The binder covers a surface made of loops and parts of helices, where exposed tryptophans and tyrosines lie among positively charged side chains. This surface belongs to a PD-(D/E)XK endonuclease-like domain-containing protein from a marine sediment metagenome.

Target sequence: MTEPTTYFWSHFDTWVECPERYRTQYILKEPYDIDDNWAVKEGREIHSMLANRLEKLATNKGFKAGNSLLLKKYHALYGKEDSEMTPWRTEVTLPGREIAPGILIAGRVDAMAPNGLIRDTKRKGRRYGLAKDMLQLMWYCLCAGTNRGQLDLVYPPAWERTEWGMERLNYTFSKGDFSSLITDIATFHEEVKRNSSTNPVVAAPRNHNSCHYCPYTNGCWPNLIVK

The starting design is an 87-residue minibinder with three helices, the second of which supplies most of the interface.

Starting sequence: SMFEALKARAERNHEKFQAFIKQLEDEGDPENVASIETLEDMDVRLYAILKEAEANPDDDDLLEERAKEVEKMEKKFERIQAIHAAQ

Backbone model:
């Protein structure tokens, strides 16, 4: 009767940002407009280009950057390292892993090397907010049963930096790191259970700091703090 | 010209965005992270709009469309500031 619950990173991330948004989106299942902004579109394009690059690295012809300034710079910087770890798997759906009784986690990772190294790529305006990006990488490592992750930061040309910027951060997560994350996931699960009412007047806690990018902007708060 | 107006508008907003980003950074409040990331994303797009306009300075239809996009960014910036001030 009670079924195991499977969580993706987006569930946990949404809860941490705003529990009431989580309830609206995943419990009440209220519809919202999917409105891709330019940052999301550019991020998806970068992910696709880098996945294609990794696939080509394993072929007899190898990878060619063509006229892409992004791919030229990325491959010049990381081509040797990435070629030494072929064949990469890209867009990998990880099977659900039970991390506590009745609680499973799953994920879809950008890239995975044969030795279990997990890579996540982030398009950023600048180097900021890395704690959350590292936690997402740890989620994937926990799900896959590995402990090494790689965060590739890609910075589009902008005002003070007129060329593509790139940074690679390497992480090795300890057993203590995973134990702490498992505890946080279990706590999150219990909080979700306590805040899953379908009664409209029984709201979950709110965090109005995320309202400027929330798809449910006018349905939740009095809009006294928003024009 | 439409191009010169858009260029000046982009440069003004860039300065405003960066000034507010610095204010948020100096506060050191982890709750500012999402706002900073949103502002940085807008600033990157603003640069891209400027470069597109520089490459197409006489394409008035394109420039008008991009001016509307900058206007949306300005309104979002005001919303971010209003949410922050309410804290």
């Amino acid at each position: 009767m009670t079924e195991p619950t499977t969580y993706f990173w987006s569930h946990f991330d949404t809860w941490v940002e705003c529990p009431e948004r989580y309830r609206t989106q995943y419990i009440l299942k209220e519809p919202y407009d999917i409105d891709d902004n330019w940052a999301v579109k550019e991020g998806r394009e970068i992910h696709s280009m880098l996945a294609n690059r990794l696939e080509k690295l394993a072929t007899n012809k190898g990878f060619k950057a063509g006229n892409s300034l992004l791919l030229k710079k990325y491959h010049a910087l990381y081509g040797k390292e990435d070629s030494e770890m072929t064949p990469w798997r890209t867009e990998v759906t990880l099977p659900g892993r039970e991390i506590a009784p009745g609680i499973l986690i799953a994920g879809r990772v950008d890239a995975m090397a044969p030795n279990g190294l997990i890579r996540d790529t982030k398009r950023k305006g600048r180097r900021y907010g890395l704690a959350k990006d590292m936690l997402q990488l740890m989620w994937y490592c926990l799900c896959a049963g590995t402990n090494r992750g790689q965060l590739d930061l890609v910075y589009p040309p902008a005002w003070e930096r007129t060329e593509w910027g790139m940074e690679r951060l390497n992480y090795t997560f300890s057993k203590g790191d995973f134990s702490s994350l498992i505890t946080d996931i279990a706590t999150f699960h219990e909080e979700v259970k306590r805040n899953s009412s379908t009664n409209p007047v029984v709201a979950a806690p709110r965090n109005h700091n995320s309202c400027h990018y929330c798809p449910y902007t006018n349905g939740c708060w009095p809009n006294l703090i928003v024009k | 010209s439409m191009f010169e107006a858009l260029k000046a508008r982009a440069e003004r907003n860039h300065e405003k965005f960066q000034a507010f980003i610095k204010q948020l950074e100096d506060e050191g409040d982890p709750e500012n992270v999402a706002s900073i990331e949103t502002l940085e994303d807008m600033d990157v797009r603003l640069y891209a709009i400027l470069k597109e306009a520089e490459a197409n300075p006489d394409d008035d239809d394109l420039l008008e469309e991009r001016a509307k996009e900058v206007e949306k960014m300005e309104k979002k910036f005001e919303r971010i500031q209003a949410i922050h001030a309410a804290q």

Every structure and binding effect described here is predicted by computer, not measured. Each mutation is made in the binder's running best, initially the starting design, and is kept only if the mutant ranks better.

Problem: A34, on binder helix 2, rests against target Y213. What does A34K do?

Solution: The mutant ranks about the same, so A34 stays. The lysine still touches Y213 and forms a salt bridge with target E17, but it sits near the like charge of target K132, and binder E37 loses its salt bridge to target K124. Gains and losses may cancel.

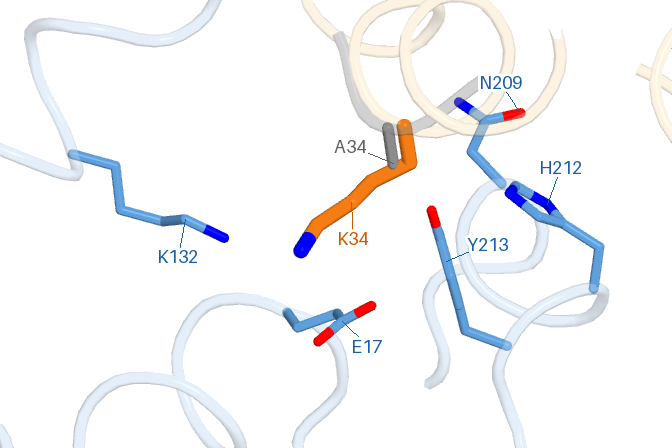
A34K with target E17, K132, N209, H212 and Y213, showing the old side chain in gray, the new in orange and target residues in blue. Dashes in these pictures mark polar contacts in a single prediction; the text goes by what most predictions agree on, which may be fewer bonds.

Problem: A48, on binder helix 2, has no lasting contact with the target. How does A48S fare?

Solution: The prediction is essentially unchanged. Serine finds no steady partner on the target either, which probably explains why its hydroxyl adds nothing.

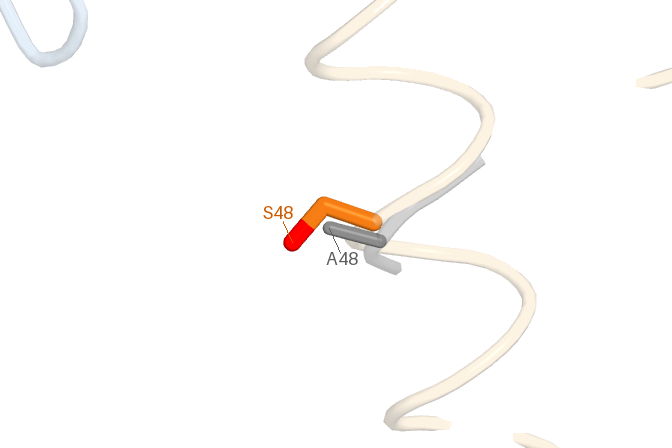
A48S, with no target residue near enough to draw.

Problem: Binder V33, on helix 2, lies against target Y128. What follows from introducing a charge with V33E?

Solution: The two designs rank about level. Glutamate trades the ring contact for a hydrogen bond to the backbone of target G129. Binder E31 settles against target N209, while binder E37 loses its bridge to target K124, so the exchange appears even.

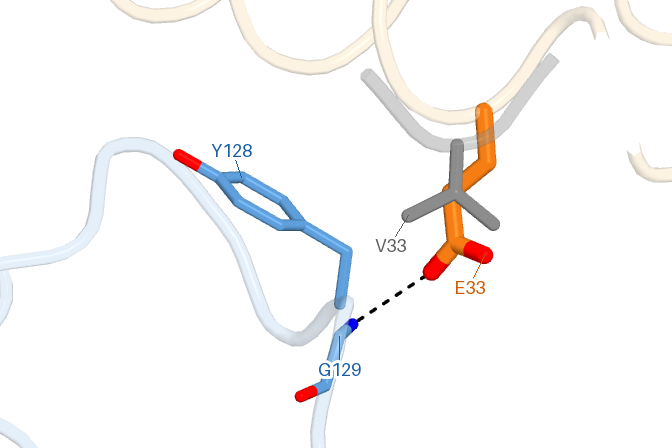
V33E beside target Y128 and G129.

Problem: E40, on binder helix 2, touches target R126 and forms a salt bridge with it. Does shortening the acid with E40D matter?

Solution: It makes little predicted difference, and E40 stays. Aspartate keeps both interactions and also touches target G125, while binder Q18 gains a hydrogen bond to R126. The two acids seem interchangeable here.

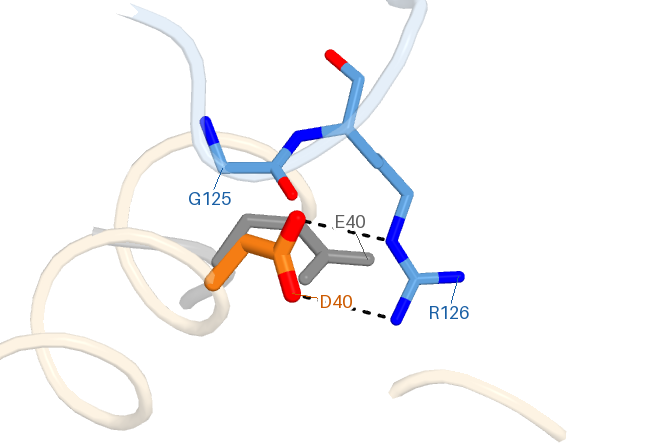
E40D beside target G125 and R126.

Problem: E40S removes the charge that pairs this same binder position with target R126. How does the mutant compare?

Solution: It comes out ahead in the prediction and becomes the running best. The salt bridge is gone, serine fits against target G125, and binder I21 now meets R126. Aspartate also reaches G125 without benefit, so the likelier explanation is that a small, neutral residue lets R126 settle more comfortably against the binder.

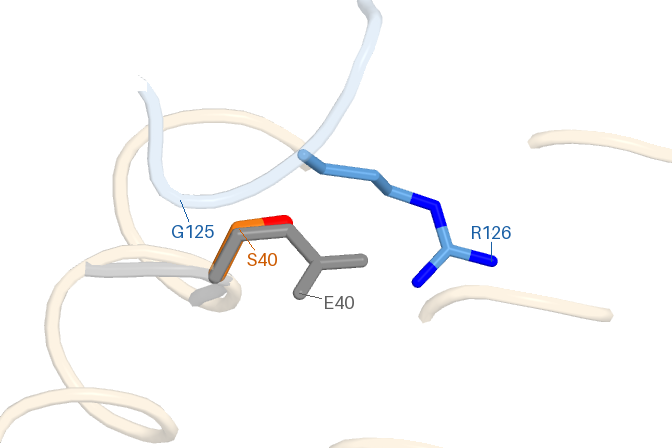
E40S beside target G125 and R126.

Problem: T38, on binder helix 2, touches target H212 and hydrogen-bonds to it. What is the effect of T38I?

Solution: The mutant roughly ties with the running best. Isoleucine leans on target Y213 instead, binder S35 takes over hydrogen bonding to H212, and binder Q87 lies against target N209. These contacts may make up for the missing hydroxyl.

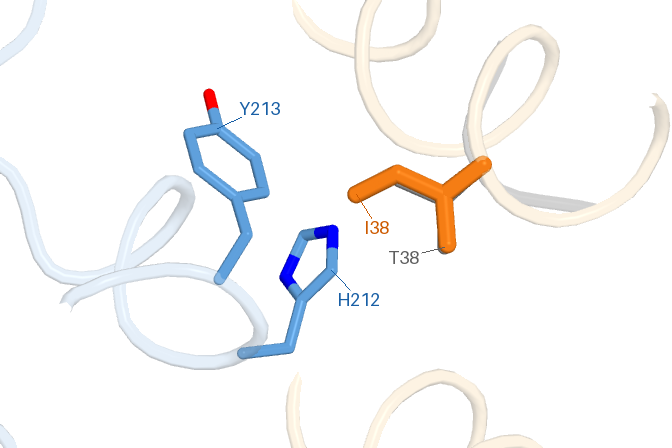
T38I with target H212 and Y213.

Problem: A82, on binder helix 3, sits against target I225. Where does A82E rank?

Solution: It ranks about level. Glutamate holds no steady contact with the target, which suggests that the alanine's small nonpolar contact contributes little.

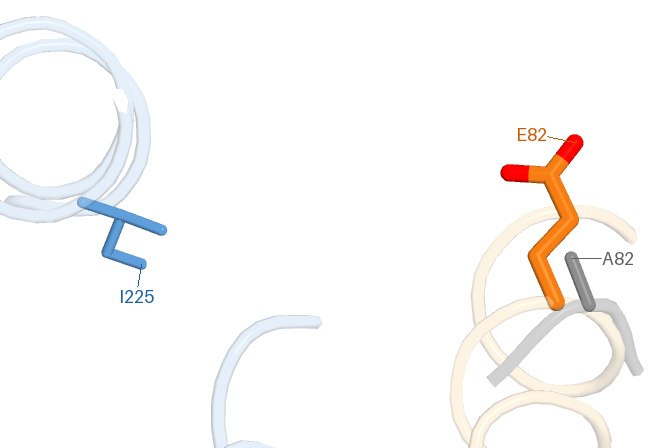
A82E near target I225.

Problem: Binder I36, on helix 2, presses on target Y128. What happens when I36V trims away one carbon?

Solution: Predicted binding hardly moves. Valine still reaches Y128, and binder E25 now touches that ring too. Either branched side chain seems sufficient.

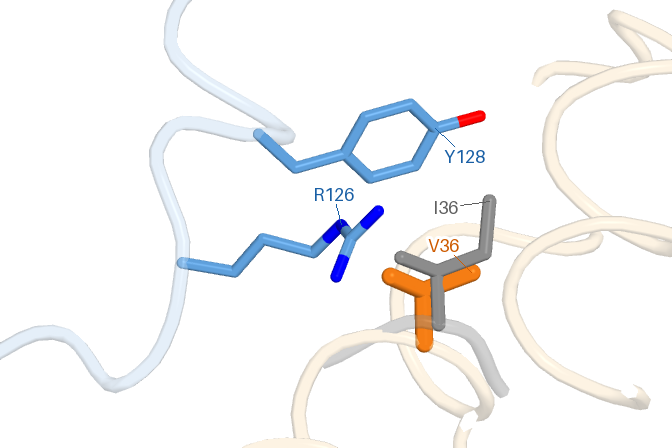
I36V with target R126 and Y128.

Problem: V44, on binder helix 2, nestles against target G125 and P156. How does V44L perform?

Solution: It underperforms in silico, so valine stays. Leucine keeps both contacts and adds target W38. Around target W159, binder D43 gains a packing contact and binder E11 loses one. The larger side chain may shift how the helices sit, outweighing the added contacts.

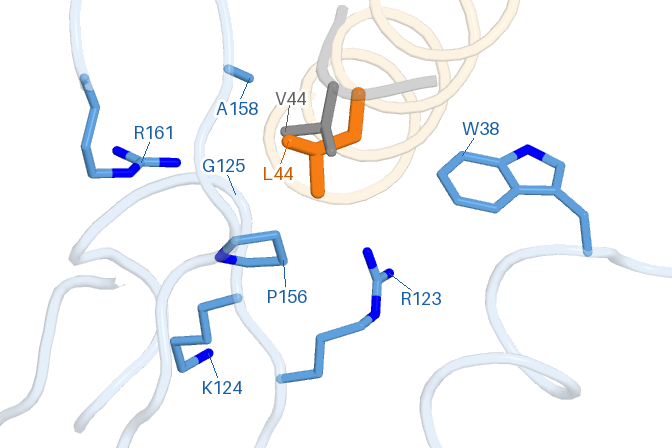
V44L among target W38, R123, K124, G125, P156, A158 and R161.

Problem: I83, on binder helix 3, contacts target H212. What comes of placing an aromatic ring there with I83F?

Solution: The mutant is neither ahead nor behind in the prediction. Phenylalanine keeps H212 and also reaches target C211, T217, W221 and L224. The contacts do not explain why this wider reach brings no gain.

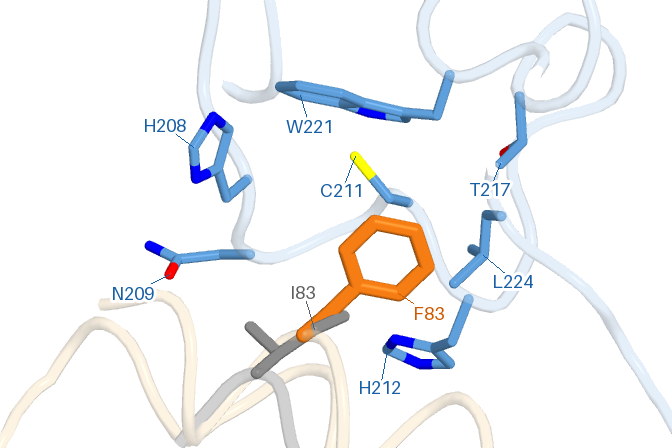
I83F among target H208, N209, C211, H212, T217, W221 and L224.

Problem: L50, on binder helix 2, lies against target W159. How does L50K compare?

Solution: The ranking is much the same. Lysine also rests on W159, probably using the hydrocarbon part of its side chain in place of leucine.

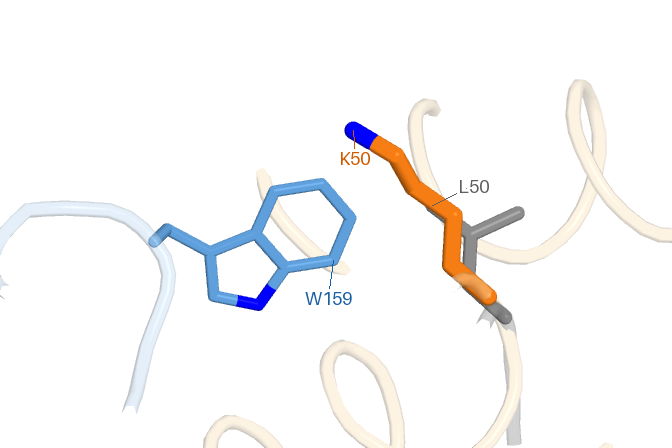
L50K beside target W159.

Problem: A10, on binder helix 1, only grazes target W159. What does A10R do?

Solution: The mutant is a poorer predicted binder and is dropped. Arginine finds no steady target partner, and binder E11 and L46 both lose their packing against W159. The long, charged side chain may disturb the residues that enclose this tryptophan.

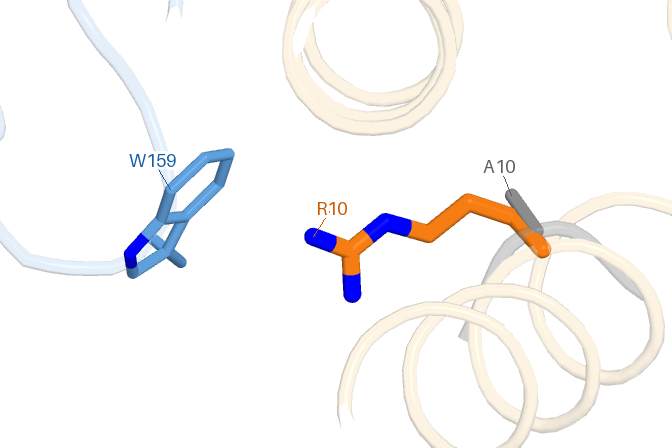
A10R near target W159.

Problem: E25, on binder helix 1, forms a salt bridge with target R126. How does the nonpolar replacement E25I fare?

Solution: It outperforms the running best in silico and is carried forward alongside E40S. Isoleucine lies against target R126 and Y128. Binder S40 gains a hydrogen bond to R126, and binder D41 gains one to the backbone of target G125. Covering the arginine's stalk and the tyrosine ring plausibly suits this loop better than an exposed charge pair, which must compete with water.

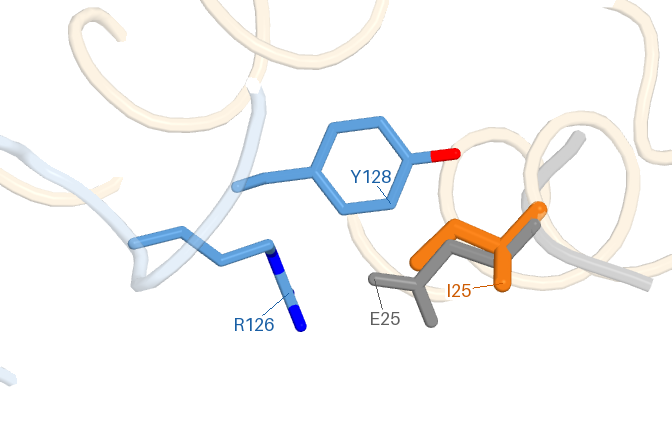
E25I with target R126 and Y128.

Problem: M42, on binder helix 2, just brushes target W38. What follows from M42Y?

Solution: The prediction stays about level, and methionine remains. Tyrosine makes no lasting target contact, suggesting a peripheral position. Binder D41 loses its hydrogen bond to target G125 at no evident cost.

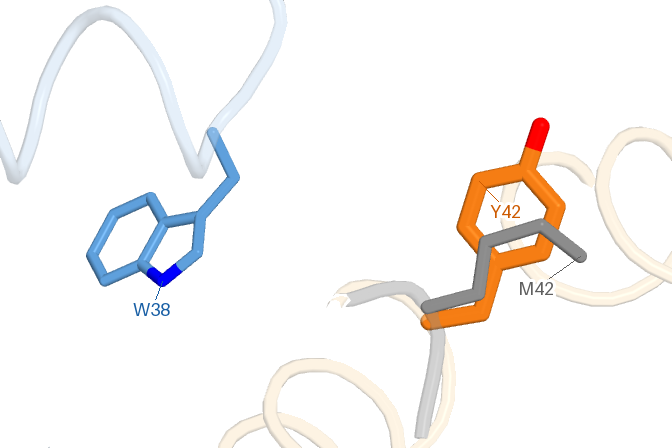
M42Y near target W38.

Problem: E31, on binder helix 2, touches target N209 and hydrogen-bonds to it. Where does E31A rank?

Solution: It ranks about the same and is not kept. Alanine loses the hydrogen bond and scarcely reaches N209, so that interaction appears dispensable.

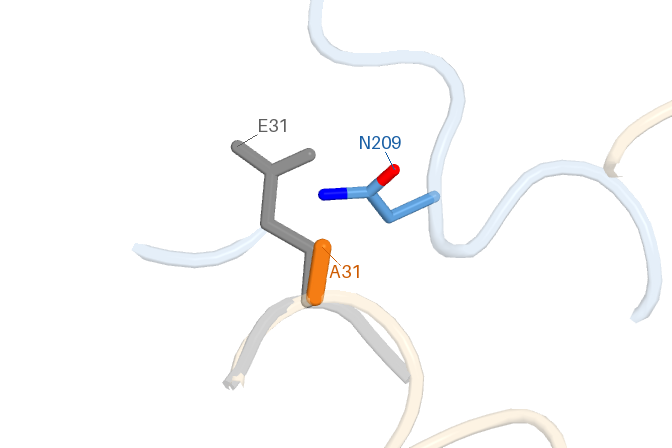
E31A near target N209.

The best design overall carries E40S and E25I. It ranks far better than the starting design, and its interface is predicted with confidence.

Final sequence: SMFEALKARAERNHEKFQAFIKQLIDEGDPENVASIETLSDMDVRLYAILKEAEANPDDDDLLEERAKEVEKMEKKFERIQAIHAAQ

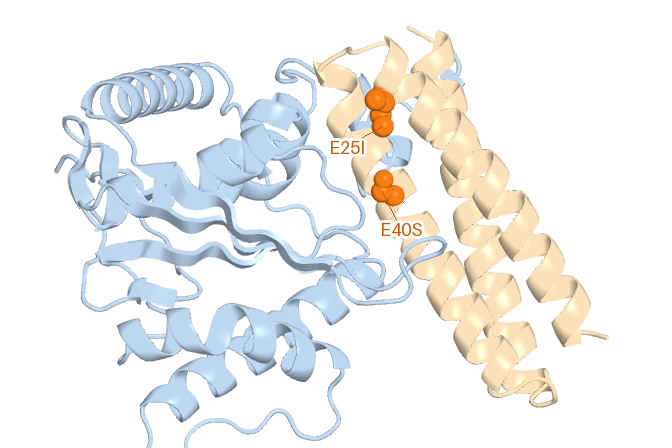
The final complex, with the target in pale blue, the binder in pale orange and the side chains changed by E25I and E40S as orange spheres.

The predictions most clearly favor uncharged residues at binder positions 25 and 40, facing the target loop that holds G125, R126 and Y128. Position 25 does well with a branched, nonpolar side chain, and position 40 with a small, polar one. Both mutations give up a salt bridge, so a target arginine need not call for an acid opposite it. Either isoleucine or valine at binder position 36 serves to cover Y128.

The other modelled anchor is target W159, enclosed by binder E11, H14, D43, L46, Y47 and L50, although position 50 also accepts lysine. The predictions favor keeping A10 and V44 compact and avoiding arginine and leucine, respectively, at those positions. Both mutants rank worse, and both lose E11's contact with W159.

Binder E37 and D41 pair with target K124 and R123, while binder T38, R79, I80 and I83 surround target H212. Neither acid is mutated here, so the need for their charge is untested. Positions 38 and 83 tolerate larger nonpolar residues, but neither the wider reach at 83 nor added charges at 33, 34 and 82 improve predicted binding.